The target is an HNH domain-containing protein.

Target sequence: MKNKFRDTHPKRTCLKKYANYGDYKPYLANDFFKRCGYTDCSDFWFGGTNNFHIDHFVPWKKYPSTSGLKTDYENLVYCCSYVNILKSDDETNYIDPCNVDFNNHFSRSGTGAITPNSPTAQYMYKKLKLFMQRYEIIWMLDELLAKMKRLAAAISDPKNSKLKTVLQVAHSELSVEMTSYLDYLRASQ

Starting binder: SQPEEDVLEALARFLEARAESFRVRAASTSRSSPASSRFLRALAEVFDRLDDLFGALDRLERSLDD

The two are predicted to dock like this:
């Protein structure tokens, strides 16, 4: 295994009680670091917080209204639309990203592909289609962006003035990859 | 100096990996796999060589602080 699934695990910290579960979205975005609970993809790639979904980990429609599951913050997951639609009302075999360390169940290949490492992870991998190339491409785009930012900082540092021209060549080469990967993302959707 | 030469060597390795990534992409025979696993591995190699370059830059910075 080459890479962790995620760097930081989400934790539910909201103590407020809202009658409309949609009012929890800013708290979920904060508690999940604006990343999908199931794919770890940033909401940036999906048009931001307004376009992300709130998943009910236990689907509330299957239970009596007295369960409180619809508005229970502890039952809410911040996630991308693709995963939320595919999960729908299935509760067969899932792990809650706030209660279970996903790094114990998933990893990423050297290219960022999501890899299931347990029976529950394998169920989720198939059901939520975590094998879709978009998640691998998004991971690589995040890596490219971070490395381009670091390279730009190195180019601007006066300590590197003798190397500026050669570092600019490296930046130019990396920018070609960024644009190519953006094209791949468009083709994968 | 040795730190500066290490940066130039790391840069050369990065450019070599980048050229290989380009050749792998150009050799692709399928429009449905522009992000094939072979190409993705070639890009991961580009990232590894770029991390080596950042490591060499960090070492150069430390040598200048001495």
């Amino acid at each position: 295994m080459k890479n962790k699934f995620r760097d930081t695990h989400p934790k539910r910290t909201c103590l407020k009680k809202y009658a409309n579960y949609g009012d929890y979205k800013p708290y979920l975005a904060n508690d999940f670091f604006k990343r999908c609970g199931y794919t770890d993809c940033s909401d940036f790639w999906f048009g931001g917080t307004n376009n992300f979904h709130i998943d009910h980990f236990v689907p509330w429609k299957k239970y009596p209204s007295t369960s409180g599951l619809k508005t229970d913050y502890e039952n809410l997951v911040y996630c991308c639309s693709y995963v939320n639609i595919l999960k729908s009302d299935d509760e067969t075999n899932y792990i809650d990203p706030c209660n279970v360390d996903f790094n114990n169940h998933f990893s990423r290949s050297g290219t960022g592909a999501i890899t299931p490492n347990s029976p529950t992870a394998q169920y989720m991998y198939k059901k939520l289609k975590l094998f879709m190339q978009r998640y691998e491409i998004i991971w690589m785009l995040d890596e490219l962006l971070a490395k381009m930012k670091r390279l730009a900082a190195a180019i601007s540092d006066p300590k590197n003035s003798k190397l500026k021209t050669v570092l600019q060549v490296a930046h130019s080469e990396l920018s070609v990859e960024m644009t190519s990967y953006l094209d791949y993302l468009r083709a994968s959707q | 100096s040795q730190p500066e030469e290490d940066v130039l060597e790391a840069l050369a390795r990065f450019l070599e990996a980048r050229a290989e990534s380009f050749r792998v992409r150009a050799a692709s025979t399928s429009r449905s796999s522009p992000a094939s696993s072979r190409f993705l591995r070639a890009l991961a190699e580009v990232f590894d060589r770029l991390d080596d370059l950042f490591g060499a830059l960090d070492r150069l910075e430390r040598s200048l602080d001495d």

All structures and outcomes described here are model predictions, not experimental results.

The first variant carried L40->Q and F54->Q, and was predicted to bind far more weakly than the starting design. On the binder's second helix, L40 had rested against target T111, and F54 against target K147, R150 and L151. The variant had no reliable placement, perhaps because polar glutamines replace hydrophobic packing poorly.

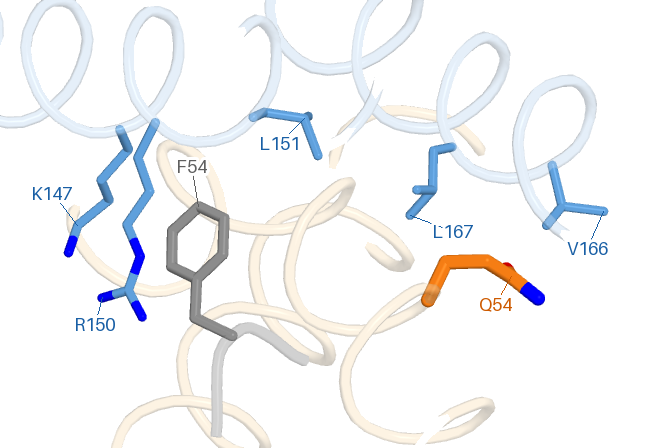
F54->Q overlaid on the earlier pose near target K147, R150 and L151, with the old side chain gray, the new one orange and target residues blue. Throughout, dashed lines are the polar contacts of just the one model drawn; only those that persist from model to model count as bonds in the text.

The L11->A and L57->P variant was expected to associate far less readily than the start. The leucines had touched target V166 and L167 respectively, and no convincing complex emerged without them. Alanine offers less surface and proline disrupts helices, so either could be responsible.

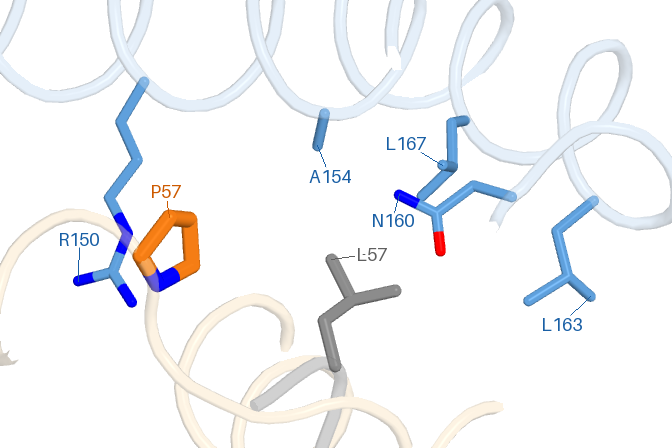
L57->P overlaid on the earlier pose, near target L163 and L167.

The binder was next changed by L40->Y alone, and a large predicted impairment followed. Its position on the target became uncertain, suggesting that the site beside target T111 suited leucine better than a bulkier, more polar ring.

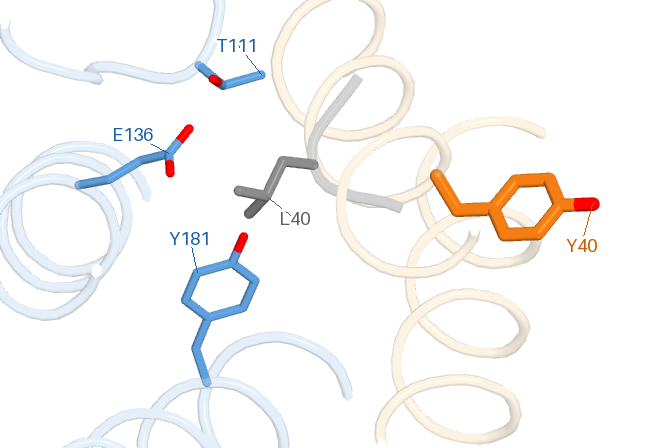
L40->Y overlaid on the earlier pose, near target T111, E136 and Y181.

With L53->Q in place, modelled binding was far worse than at the start. L53, on the second helix, had only grazed target L167, which hardly explains why the variant could not be placed reliably. The leucine may have supported the binder's own fold.

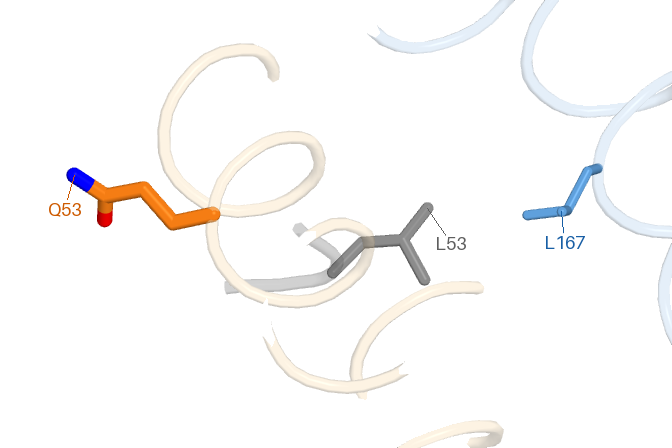
L53->Q overlaid on the earlier pose, beside target L167.

For F14->E, R25->F and D58->W together, the takeaway was that predicted binding deteriorated sharply. Binder F14 had lain against target A170 and E173. Binder R25 had formed a salt bridge with target E177 and a hydrogen bond with target Y184, while binder D58 paired with target R150. No dependable complex remained, possibly because two charge pairs were removed and an acid was set beside target E173.

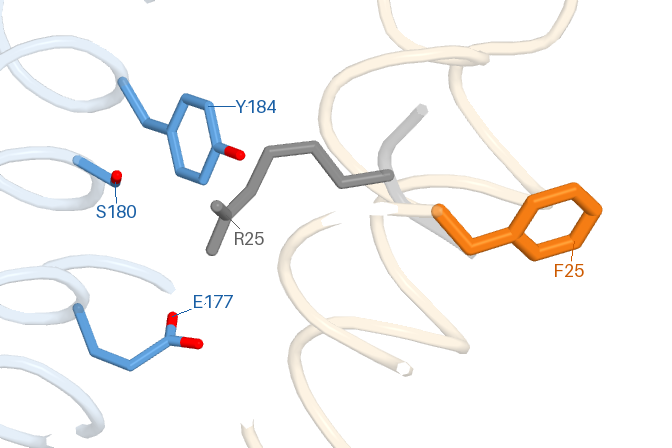
R25->F overlaid on the earlier pose, near target E177, S180 and Y184.

Evaluated alone, F14->W gave a binder computed to bind far more weakly than the start, with no clear docking position. Tryptophan kept this first-helix position aromatic, but may have been too large to sit against target A170 and E173.

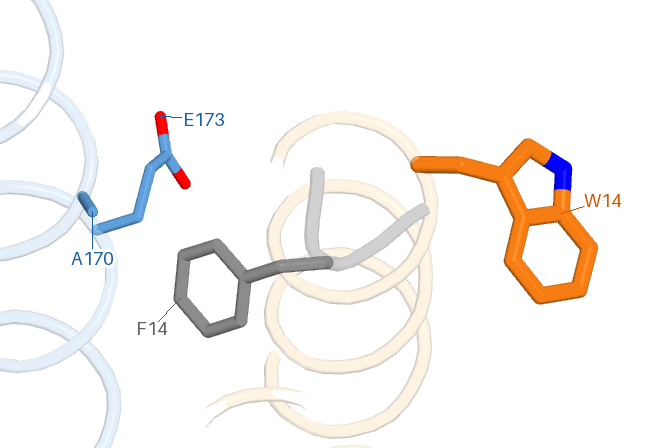
F14->W overlaid on the earlier pose, beside target A170 and E173.

The D51->E variant was predicted to associate far less readily than the start, which remained the best design so far. Binder D51 had formed a salt bridge with target K147. Glutamate kept the charge, yet the complex became uncertain, hinting that side-chain length mattered too.

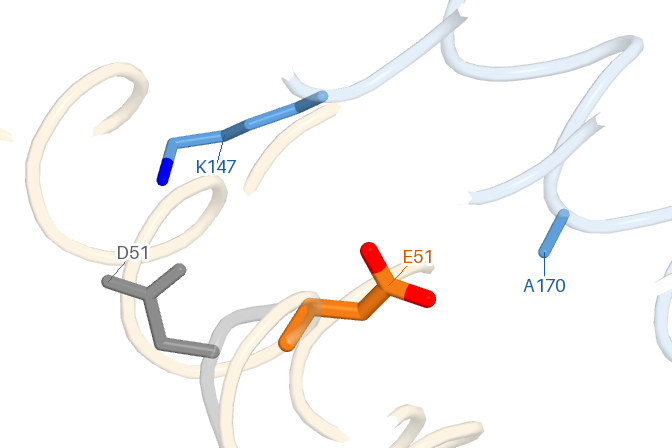
D51->E overlaid on the earlier pose, near target K147 and A170.

Changing the binder by F22->R and S36->V brought a large predicted enhancement. Neither original residue had touched the target consistently. Now R22, on the first helix, formed a salt bridge with target E173, while V36, on the second, nestled against target Q133 and Y184. The charge pairing, the nonpolar surface or both could explain the gain. This became the best design so far.

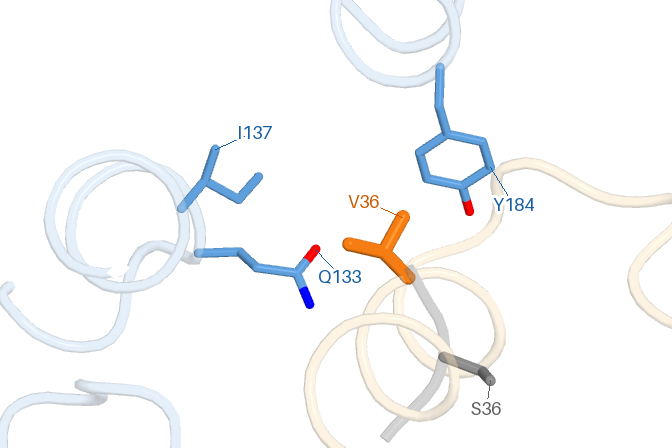
S36->V with target Q133, I137 and Y184.

With R31->I added to that design, the binder was expected to bind worse. This loop position met target Y184, A187 and S188 before and after, so its own contacts explain little. Elsewhere, binder A35 gained a backbone hydrogen bond to target Y184, while binder D65 lost its salt bridge to target K159.

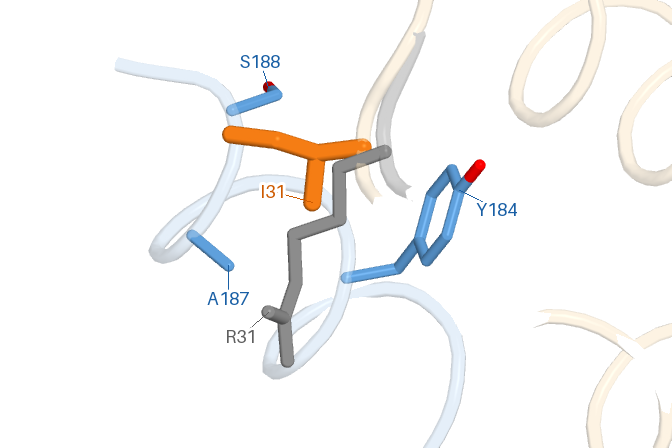
R31->I with target Y184, A187 and S188.

The takeaway for S30->V was that predicted binding deteriorated relative to the best design so far. Neither side chain made lasting contact with the target, but binder R25 lost its salt bridge to target E177. A bulkier residue may have altered the loop between the helices.

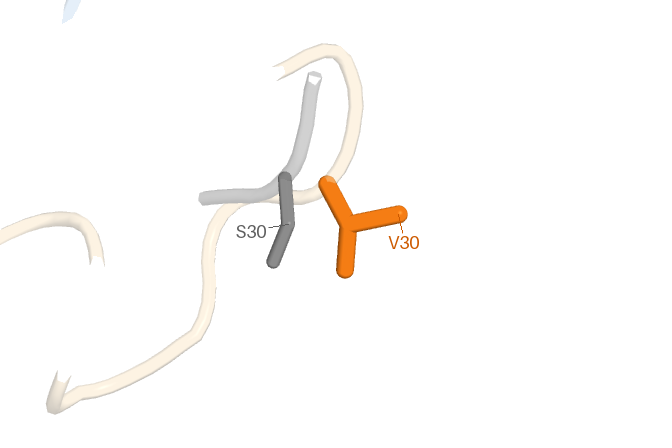
S30->V, with no target residue close enough to be drawn.

Evaluated together, S30->W and R41->H gave weaker computed binding than the best design so far. Loop position 30 still made no steady contact, while binder position 41 switched from target T111 to target M1. The whole binder shifted, gaining some contacts but losing those of its F14 and R18 involving packing on target E173 and a hydrogen bond to that residue's backbone.

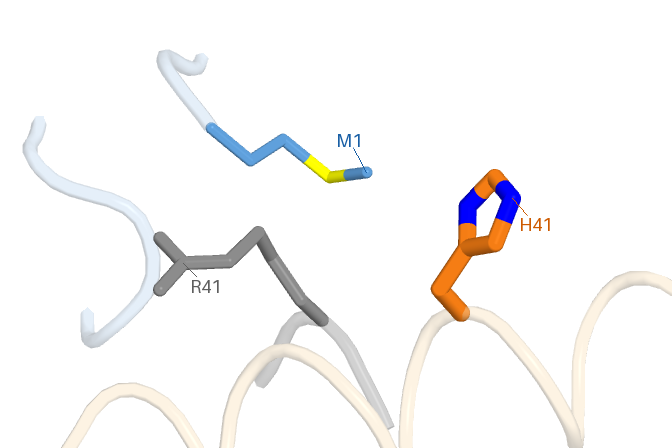
R41->H near target M1, with the old binder overlaid on the new pose.

The variant with R25->Y, S28->I and F47->Q was modelled as associating less readily than the best design so far. Binder Y25 and I28 both leaned on target Y184, but the salt bridge to target E177 was gone. Binder Q47 kept phenylalanine's target neighbors, M140, E143, L144 and K147, and hydrogen-bonded to the lysine. These additions may not have offset a lost charge and a lost ring.

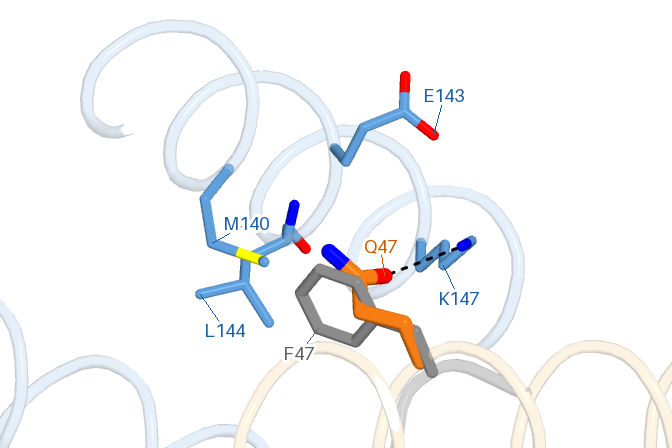
F47->Q with target M140, E143, L144 and K147.

The best design so far was then changed by R31->V and F47->Q, and predicted impairment followed. In the binder's loop, the shorter V31 reached only target A187. Binder Q47 again hydrogen-bonded to target K147, but a polar amide probably suited target M140 and L144 poorly. Binder R25 also lost its pairing with target E177, leaving no single culprit.

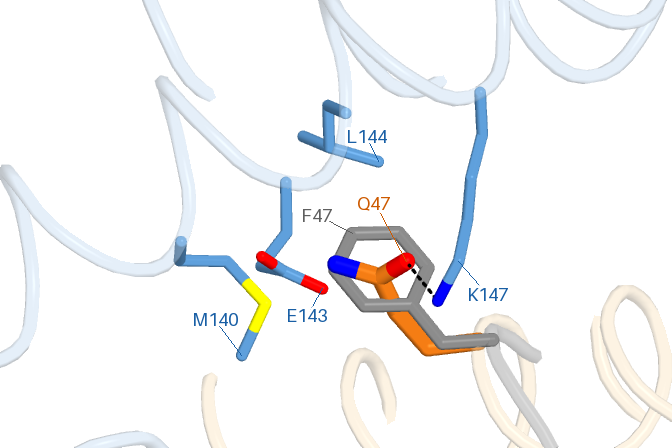
F47->Q beside target M140, E143, L144 and K147.

With F39->A in place, the binder was predicted to bind better. On the second helix, F39 had pressed against target Y181 and Y184. Alanine kept the latter contact and gained a backbone hydrogen bond to the former, perhaps because removing the ring let the tyrosine approach the helix. This became the best design so far.

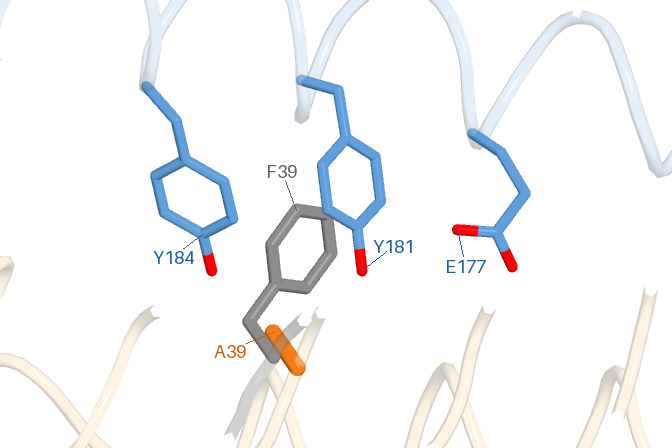
F39->A with target E177, Y181 and Y184.

For F14->I and F54->L on that design, the takeaway was a steep deterioration in predicted binding. Binder F14 had covered target A170, E173 and L174, whereas isoleucine held no steady contact. Binder L54 retained target R150 but lost K147 and L151. Both replacements were hydrophobic, so the reach and shape of one or both rings probably mattered.

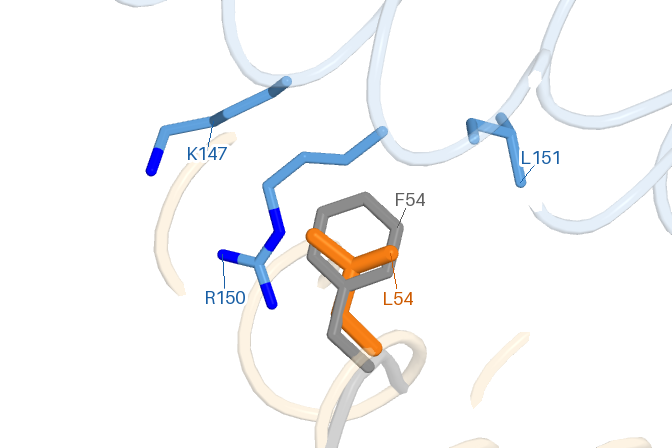
F54->L with target K147, R150 and L151.

Evaluated as a set, R25->I, A44->T and F47->P were predicted to weaken binding relative to the best design so far. Binder T44 settled against target T111, but I25 lost the salt bridge to target E177 and the hydrogen bond to target S180. Binder P47 retained only target M140 and K147, and may also have distorted the second helix.

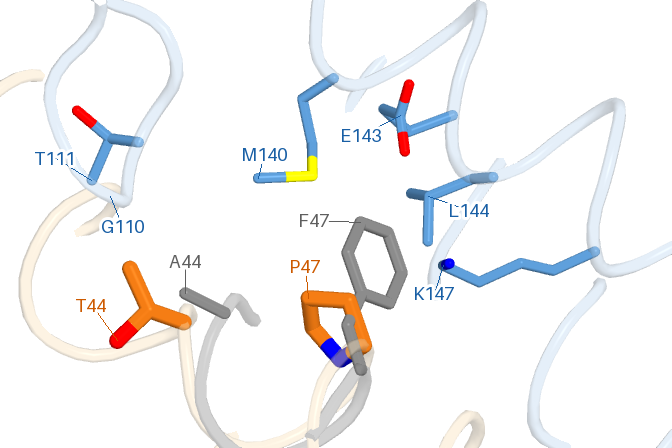
F47->P and A44->T with target T111, M140, E143, L144 and K147.

The L11->I, R18->A and L60->Y variant was expected to associate more readily, and became the best design so far. Binder I11 kept the contact with target V166, and A18 still touched target E173 while giving up salt bridges to it and to E177. Binder Y60 lay against target L163, which leucine had only brushed. Nearby, binder E61 traded a salt bridge with target K159 for a hydrogen bond with target N160. Better packing at this end may have helped, though no mutation was tested separately.

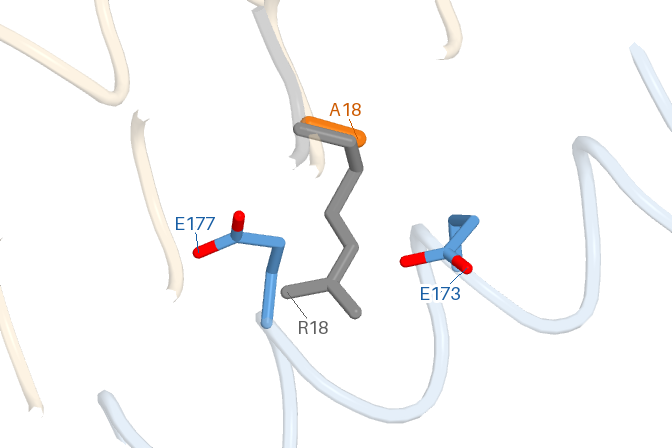
R18->A with target E173 and E177.

That design was changed by R22->I, S37->E and F47->G, and computed binding was impaired. Binder I22 lost the salt bridge to target E173. Binder E37 swapped a hydrogen bond to target Q133 for one to T111, but sat near the like-charged target E136. Binder G47 scarcely reached target K147, giving up the ring's broad packing. Any of these could have contributed.

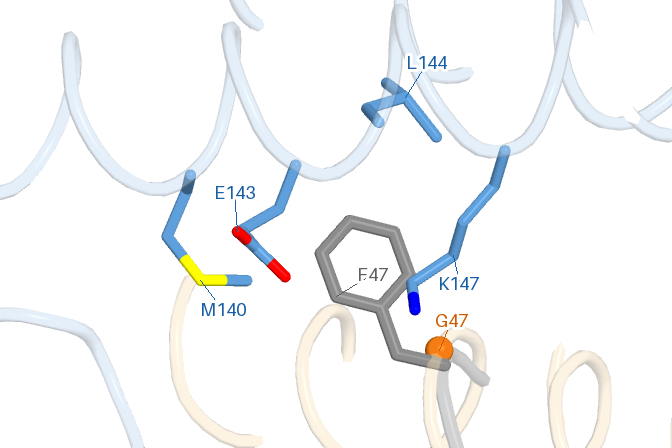
F47->G with target M140, E143, L144 and K147.

The best design overall carried L11->I, R18->A, F22->R, S36->V, F39->A and L60->Y. It was predicted to bind far better than the start, with a confidently modelled interface.

Final binder: SQPEEDVLEAIARFLEAAAESRRVRAASTSRSSPAVSRALRALAEVFDRLDDLFGALDRYERSLDD

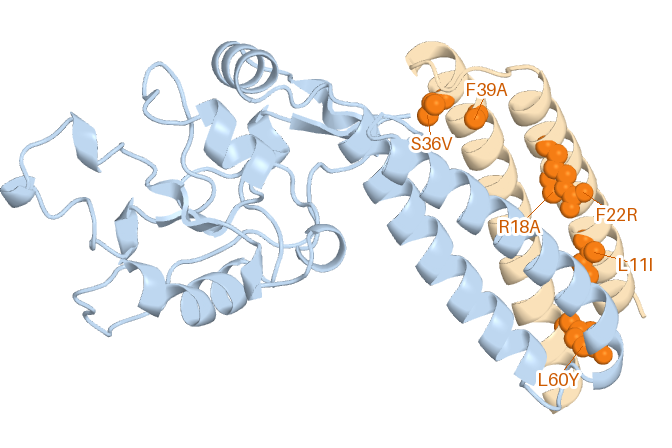
The final complex, with the target pale blue, the binder pale orange and side chains that differ from the start as orange spheres.

For this target, the predictions favor a hydrophobic binder face built around phenylalanines: F14 against target A170 and L174, F47 against target M140 and L144, and F54 against target L151. The last two were only changed alongside other positions, so their case is less direct. The favored binder also has leucines at 40 and 53 and a small residue at 39, with valine at 36 and tyrosine at 60 supported as parts of combinations.

Around that face, the predictions favor matched charges: binder R22 and R25 opposite target E173 and E177, and binder D51 and D58 opposite target K147 and R150. They argue against resizing the three phenylalanines, making packed positions polar, lengthening D51, putting proline in the second helix, or placing hydrophobic residues at loop positions 30 and 31.